# Side-chain edits in a minibinder against a thioredoxin family protein

Target, a thioredoxin family protein from Actinomycetota: MSTQVTIQYFDGCPSWTLALENLEAAAREVGVQLEVTEQLVETSEDAERLGFVGSPTILLGGTDPFAPSEPRPALACRLFETPRGPSGSPTVAQLVTALRSAQSTPSG

Starting binder, 63 residues: MKFDFEERGYRVEAEKIGNTWYIKVSDKDGNYMPGYFDARKKWSIERIIDVIIDLFEEYLARR

A model of the two together, with the target as the first chain:
């Protein structure tokens, strides 16, 4: 079983590599394989077309589990709120939760 | 609201637009990094700026 992941990023922001490292660590903890597509966003026009809300954007099966409440396209570095403070990436623990949510279909 | 100051040897320009802080860090060589953060979160802007500067230094080391 594999999880489709798209990492959208902006060249001026290095934090997407940390996000990928954390995601890979989270996938190991959950026990899933990832199929990762890296998508470079080069212009503000492309950001608007894609709905890119900043670098990195992590799409699990096409959905951003960290979507901001007021999404706005932005060709900029994104900061995530974590228990330890603002960071360029979600924590491994936050990604574990997101991956588990993406793997399960809650029975209602 | 807009601020323009120096921190850790870099120029920091911060502007609040709506509920979002947009922060640009730059150096004297013309390198820069734009970032943003949700202004409604409880983390101080000072802390956010340190994080963005850390990311900027990583960017400079990689280029």
């Amino acid at each position: 079983m594999s999880t489709q992941v798209t990492i959208q990023y902006f060249d001026g922001c290095p934090s997407w590599t940390l996000a990928l490292e954390n995601l890979e660590a989270a996938a190991r903890e959950v026990g899933v394989q990832l199929e990762v597509t890296e998508q470079l966003v080069e212009t503000s026009e492309d950001a608007e077309r894609l709905g890119f809300v900043g670098s990195p954007t992590i799409l699990l099966g096409g959905t951003d589990p960290f979507a901001p409440s007021e999404p706005r396209p932005a060709l900029a570095c994104r900061l995530f709120e974590t228990p330890r403070g603002p960071s360029g990436s979600p924590t491994v623990a936050q990604l574990v939760t997101a991956l588990r949510s993406a793997q399960s279909t809650p029975s209602g | 609201m807009k601020f323009d100051f120096e921190e850790r040897g870099y120029r920091v320009e911060a502007e609040k637009i709506g509920n979002t802080w947009y922060i640009k860090v730059s150096d004297k060589d013309g390198n820069y990094m734009p970032g943003y953060f949700d202004a409604r979160k409880k983390w101080s802007i000072e802390r956010i700026i340190d994080v963005i500067i850390d990311l900027f230094e990583e960017y400079l080391a990689r280029r």

The site consisted mostly of target loops. Strand 4 of the binder paired with the backbone of target C77, while the binder's helix lay across target P14, L79 and P86. Binder R40 and K41, in the intervening loop, formed salt bridges with target E70 and E81, respectively.

All structures and binding outcomes described here were predicted by computation, and none was measured. Each mutant was made from, and compared with, the parent sequence, meaning the best design up to that point.

## G to A at position 35

The mutant with G to A at position 35 ranked better and became the parent sequence. Glycine in strand 4 had only grazed target A76 and C77, whereas alanine sat against C77. The added methyl group probably filled a small gap, and alanine may also have stiffened the strand. Binder M33 lost its contact with target P14, and binder R40 its packing against target E70.

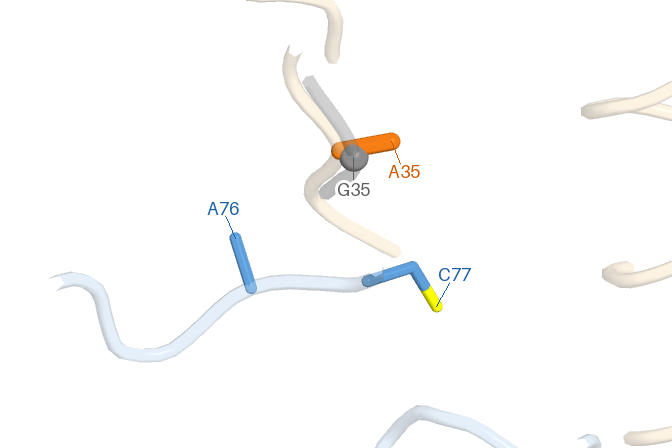
G to A at position 35 near target A76 and C77, with the old side chain in gray, the new one in orange and target residues in blue. Here and below, any dashes link polar atoms that lie close in one sampled model; the description keeps to bonds found in a majority of the models.

## M to I at position 33 and F to Y at position 37

Combining M to I at position 33 with F to Y at position 37 left the ranking essentially unchanged, and neither edit was kept. In strand 4, isoleucine made only marginal contact with target C77, against which methionine had rested. Tyrosine met target L79, as phenylalanine had.

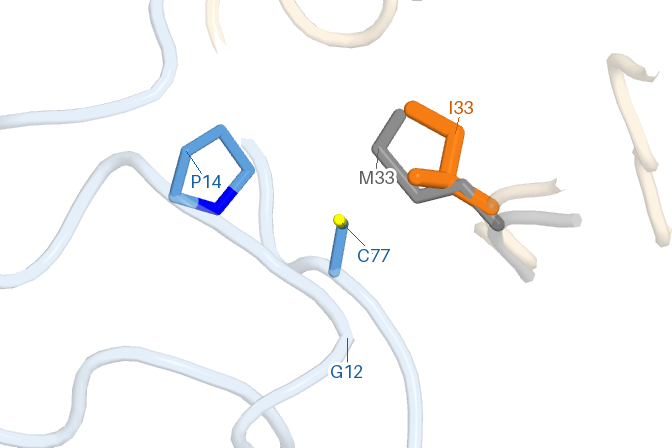
M to I at position 33, with target G12, P14 and C77.

## M to A at position 33 and F to D at position 37

The calculation disfavored M to A at position 33 together with F to D at position 37. Alanine had no persistent target contact, and binder Y36 lost its contact with target R78. Aspartate stayed against target L79, probably a poor environment for a charge. Either edit could have been responsible, and both were dropped.

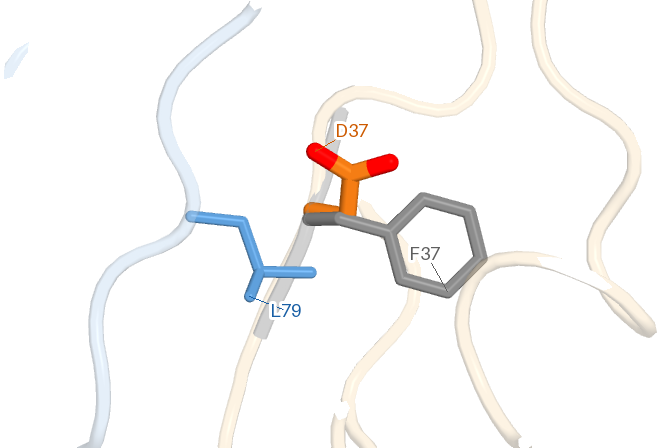
F to D at position 37, beside target L79.

## Y to I at position 36 and W to Y at position 43

With Y to I at position 36 and W to Y at position 43, the mutant ranked far better and became the parent sequence. Isoleucine gave up tyrosine's hydrogen bond to the backbone of target V53, but lay against target A74, A76 and R78, and its backbone pairing now extended from target C77 to L79. In the loop, tyrosine kept tryptophan's contacts with target E81 and P86, reached G85 and formed a hydrogen bond to E81.

Binder F37 also gained contact with target F80, and binder D38 with target P68 and S69. This suggested a closer fit along the whole strand, although neither edit could be credited alone.

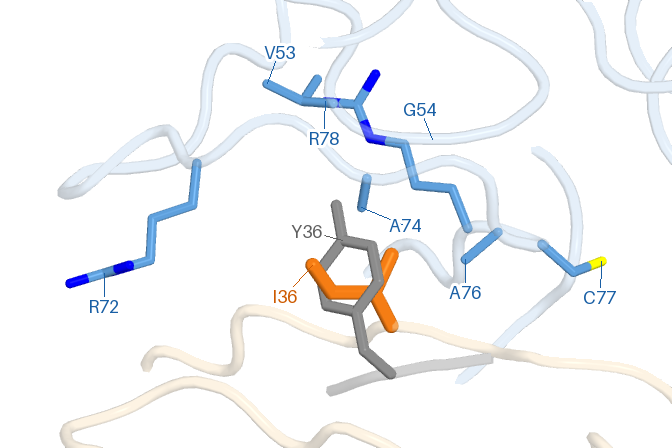
Y to I at position 36, with target residues including V53, A74, A76, C77 and R78.

## K to R at position 41

Changing K to R at position 41 made no appreciable difference, and lysine was retained. Both residues bonded to target E81 through the loop's backbone, which plausibly explained the indifference to which basic side chain was present.

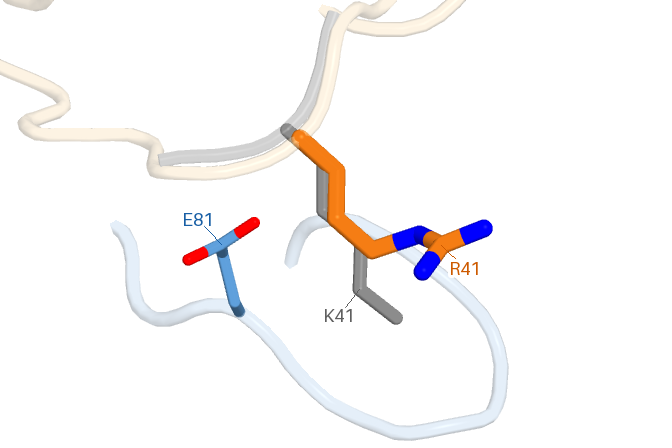
K to R at position 41, beside target E81.

## P to Q at position 34 and I to V at position 48

P to Q at position 34, paired with I to V at position 48, was predicted to destabilize the complex greatly and was discarded. Glutamine preserved the backbone bond to target C77 but lost proline's contacts with target F10 and A76, a nonpolar patch that probably suited the compact ring. In the helix, valine met target P86, which isoleucine had only brushed. Binder F37 also lost contact with target F80 and E81, and binder D38 with target P68.

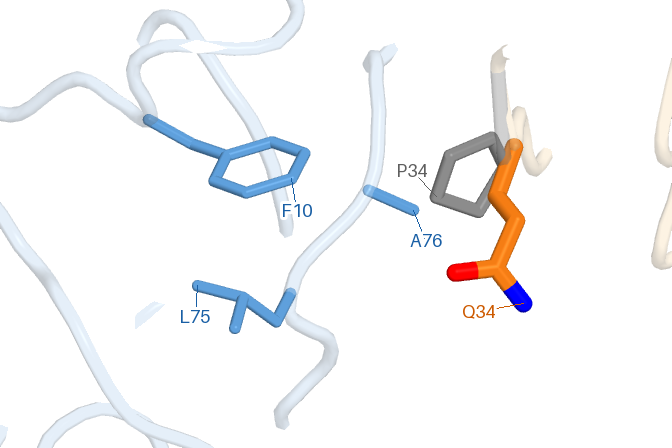
P to Q at position 34, with target F10, L75 and A76.

## I to V at position 48 and Y to W at position 59

The mutant carrying I to V at position 48 and Y to W at position 59 ranked worse and was not kept. Both helix positions gained contacts: valine settled against target L79 and P86, and tryptophan added target C13 and a hydrogen bond to the backbone of D11. However, binder I36 lost its backbone bond to target L79, and binder F37 its contacts with target F80 and E81. The losses along the strand may have outweighed the gains.

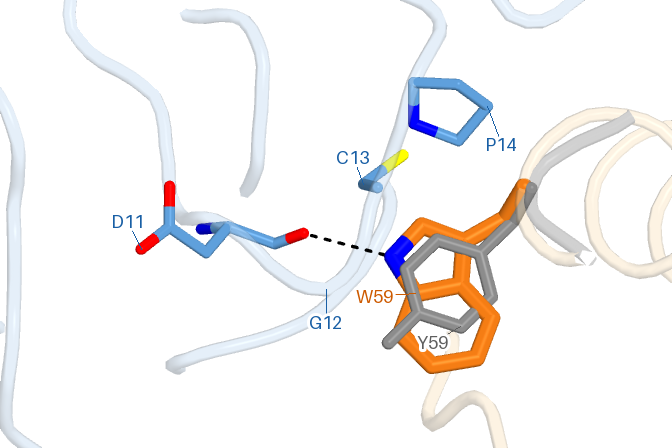
Y to W at position 59, with target D11, G12, C13 and P14.

## R to M at position 40 and E to M at position 58

Together, R to M at position 40 and E to M at position 58 were strongly disfavored, so the parent sequence stood. Loop position 40 lost its backbone hydrogen bond to target E81, while helix position 58 remained against target P14. Despite new packing elsewhere, binder I36 again lost its bond to target L79, and binder F37 its contacts with target F80 and E81. A loosened strand was a possible cause.

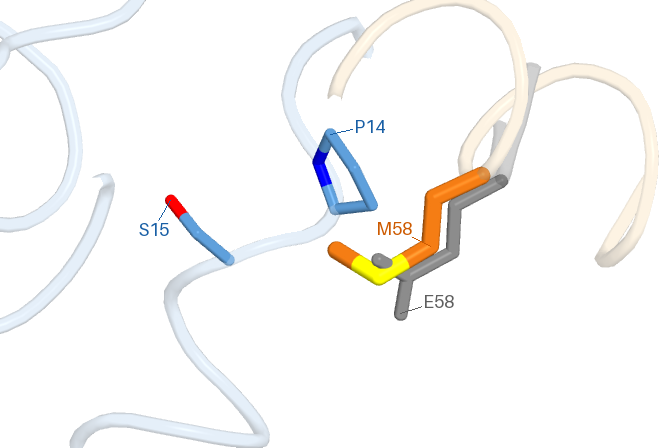
E to M at position 58, with target P14 and S15.

## M to S at position 1

The calculation favored M to S at position 1, and the edit was carried forward. Neither residue, at the start of strand 1, had any lasting contact with the target, so the contacts did not explain the result.

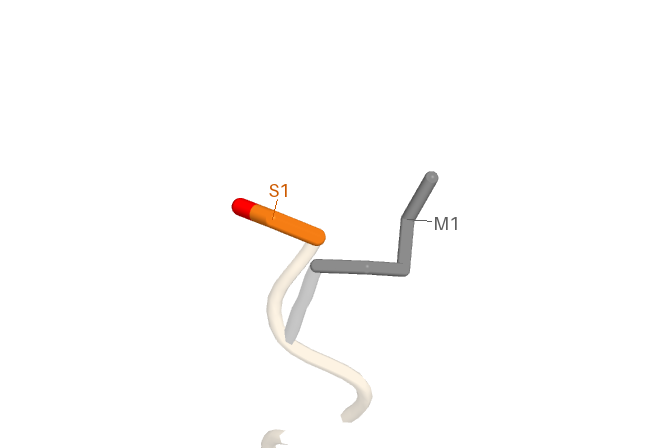
M to S at position 1, with no target residue near enough to be drawn.

## A to Y at position 39 and I to F at position 48

Introducing A to Y at position 39 and I to F at position 48 gave a mutant that ranked far worse and was set aside. Tyrosine in the loop lay against target E81, and phenylalanine in the helix against target P86, where the smaller residues had made only glancing contact. The added bulk may have strained the fit, but the contacts showed no clear cause.

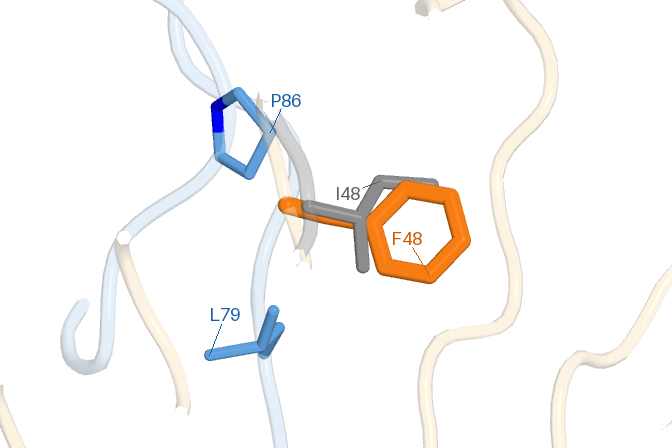
I to F at position 48, with target L79 and P86.

## R to L at position 47

R to L at position 47 was roughly neutral and was not adopted. Leucine kept this helix position against target P86 but lost arginine's hydrogen bond to the backbone of target R84, suggesting that the bond contributed little.

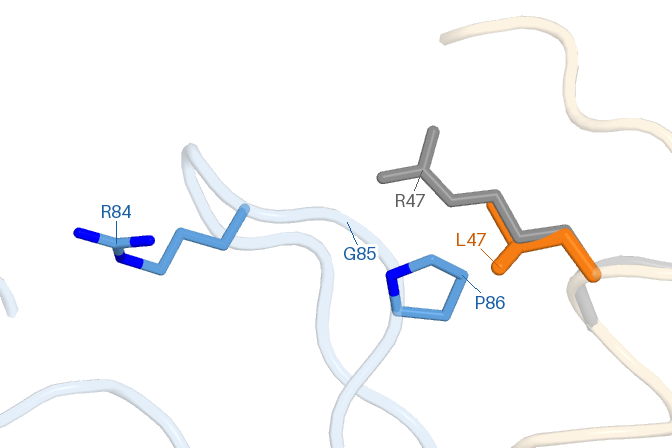
R to L at position 47, with target R84, G85 and P86.

## Y to I at position 43 and E to M at position 58

Y to I at position 43 with E to M at position 58 was predicted to destabilize the complex severely, and neither was retained. Isoleucine still met target P86 but lost tyrosine's hydrogen bond to E81 and its packing against E81 and G85. Methionine, like glutamate, rested on target P14. The losses in the loop offered an explanation, but both mutants containing binder M58 ranked far worse, so that edit could also have been responsible.

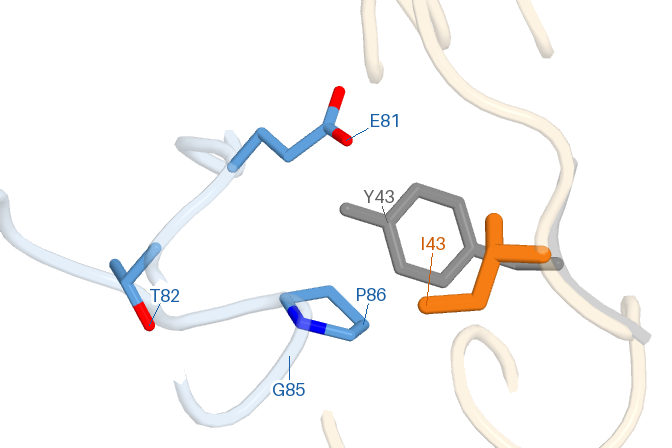
Y to I at position 43, with target E81, T82, G85 and P86.

## I to Y at position 36 and F to L at position 37

The mutant with I to Y at position 36 and F to L at position 37 ranked worse, leaving the parent sequence in place. Tyrosine regained its hydrogen bond to target V53 but lost contact with A76. It kept the backbone bond to target L79, so that pairing did not strictly require isoleucine. Leucine held target L79 and P86 without reaching F80 or E81, and binder P34 lost contact with target F10.

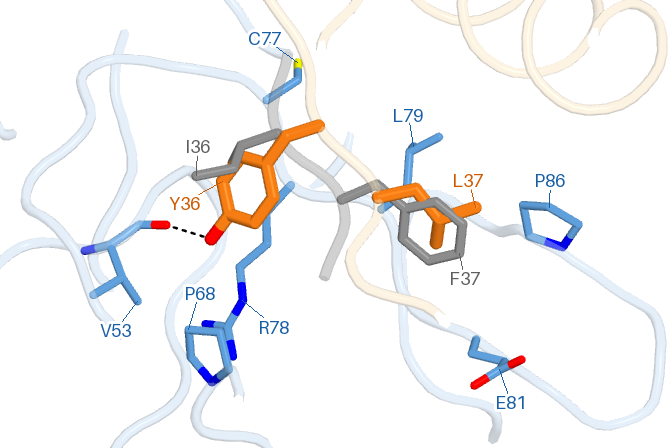
I to Y at position 36 and F to L at position 37, with target residues including V53, R78, L79 and P86.

## R to Y at position 47 and L to H at position 55

R to Y at position 47 and L to H at position 55, both in the helix, were heavily disfavored as a pair and were dropped. Tyrosine stayed on target P86 without the bond to R84. Histidine pressed against target L79 and S87, whereas leucine had made only light contacts, and the binder's strand lost packing against target F10 and R78. A polar ring may have been ill suited beside target L79, although its effect was not isolated.

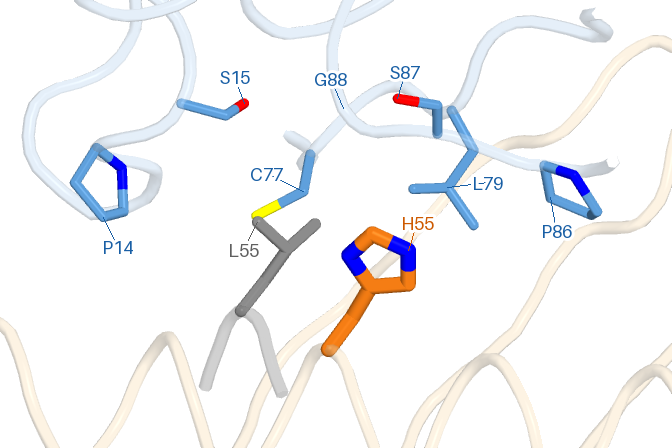
L to H at position 55, with target residues including P14, L79 and S87.

## F to M at position 37

On its own, F to M at position 37 ranked worse, so phenylalanine stayed. Methionine maintained contact with target L79, E81 and P86 but not F80. The broad, rigid aromatic ring probably covered this surface better than a flexible chain.

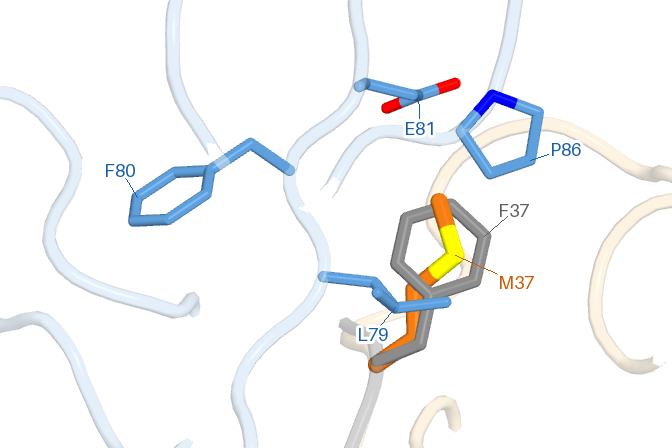
F to M at position 37, with target L79, F80, E81 and P86.

## R to H at position 62

After R to H at position 62, the ranking was about the same and the parent sequence was retained. Histidine, near the end of the helix, had no stable target contact, so arginine's hydrogen bond to target T17 appeared dispensable.

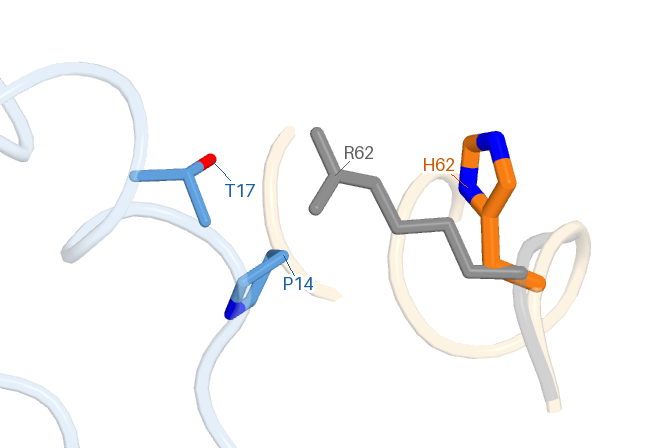
R to H at position 62, with target P14 and T17.

## I to E at position 17 and L to I at position 55

I to E at position 17 combined with L to I at position 55 was predicted to stabilize the complex, and this mutant became the parent sequence. In strand 2, isoleucine had only skimmed target E70, whereas glutamate formed a salt bridge with target R72. In the helix, the new isoleucine sat against target P14, which leucine had scarcely reached. Charge pairing, closer nonpolar packing or both could have produced the gain.

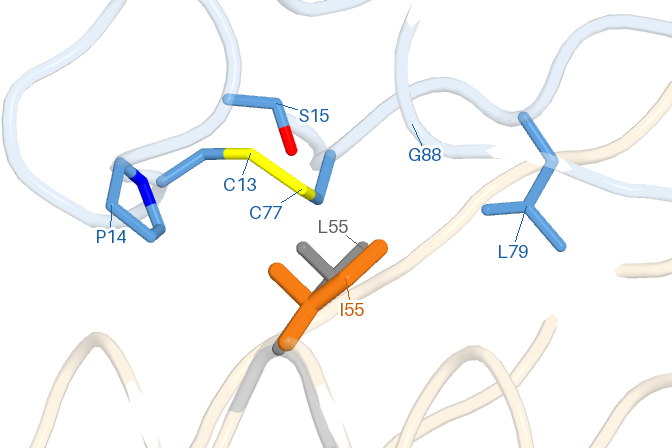
L to I at position 55, with target residues including P14, C77 and L79.

## R to Q at position 62

The mutant with R to Q at position 62 ranked about level with the parent sequence and was not kept. Glutamine lost the hydrogen bond to target T17 and only grazed P14, again suggesting that this bond mattered little.

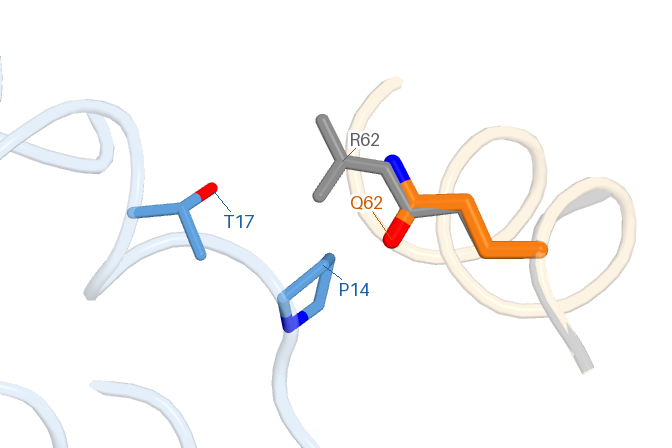
R to Q at position 62, with target P14 and T17.

## The final design and what the predictions favored

Best design overall: SKFDFEERGYRVEAEKEGNTWYIKVSDKDGNYMPAIFDARKKYSIERIIDVIIDIFEEYLARR

This design carried S1, E17, A35, I36, Y43 and I55 as its changed residues. It ranked far better than the starting binder, and its interface was predicted with confidence.

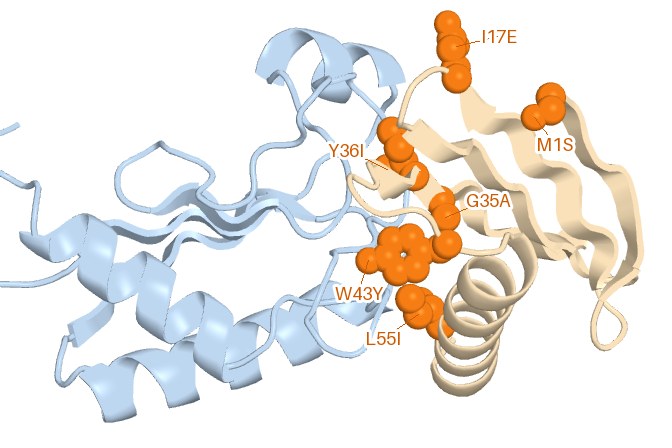
The final complex, with the target in pale blue, the binder in pale orange and side chains that differ from the start as orange spheres.

The predictions favored a binder strand paired with the backbone of target C77 and L79 and lined with closely fitting nonpolar side chains. These were proline at position 34 against target F10 and A76, alanine at 35 against C77, isoleucine at 36 against A74, A76 and R78, and an aromatic ring at 37 spanning L79 to E81 and P86. Around the strand, the favored design had a hydrogen-bonding tyrosine at position 43 for target E81, an acidic residue at 17 for target R72 and a branched nonpolar residue at 55 for target P14. Among these positions, only 35 and 37 were tested by single edits.

The calculation tolerated the substitutions made singly at binder positions 41, 47 and 62. It disfavored mutants with a nonaromatic residue at 37, glutamine at 34, isoleucine at 43, added bulk at 39 and 48, histidine at 55, valine at 48 or methionine at 58, mostly in paired edits. New contacts elsewhere were not predicted to compensate when the strand lost part of its hold on target L79 to E81.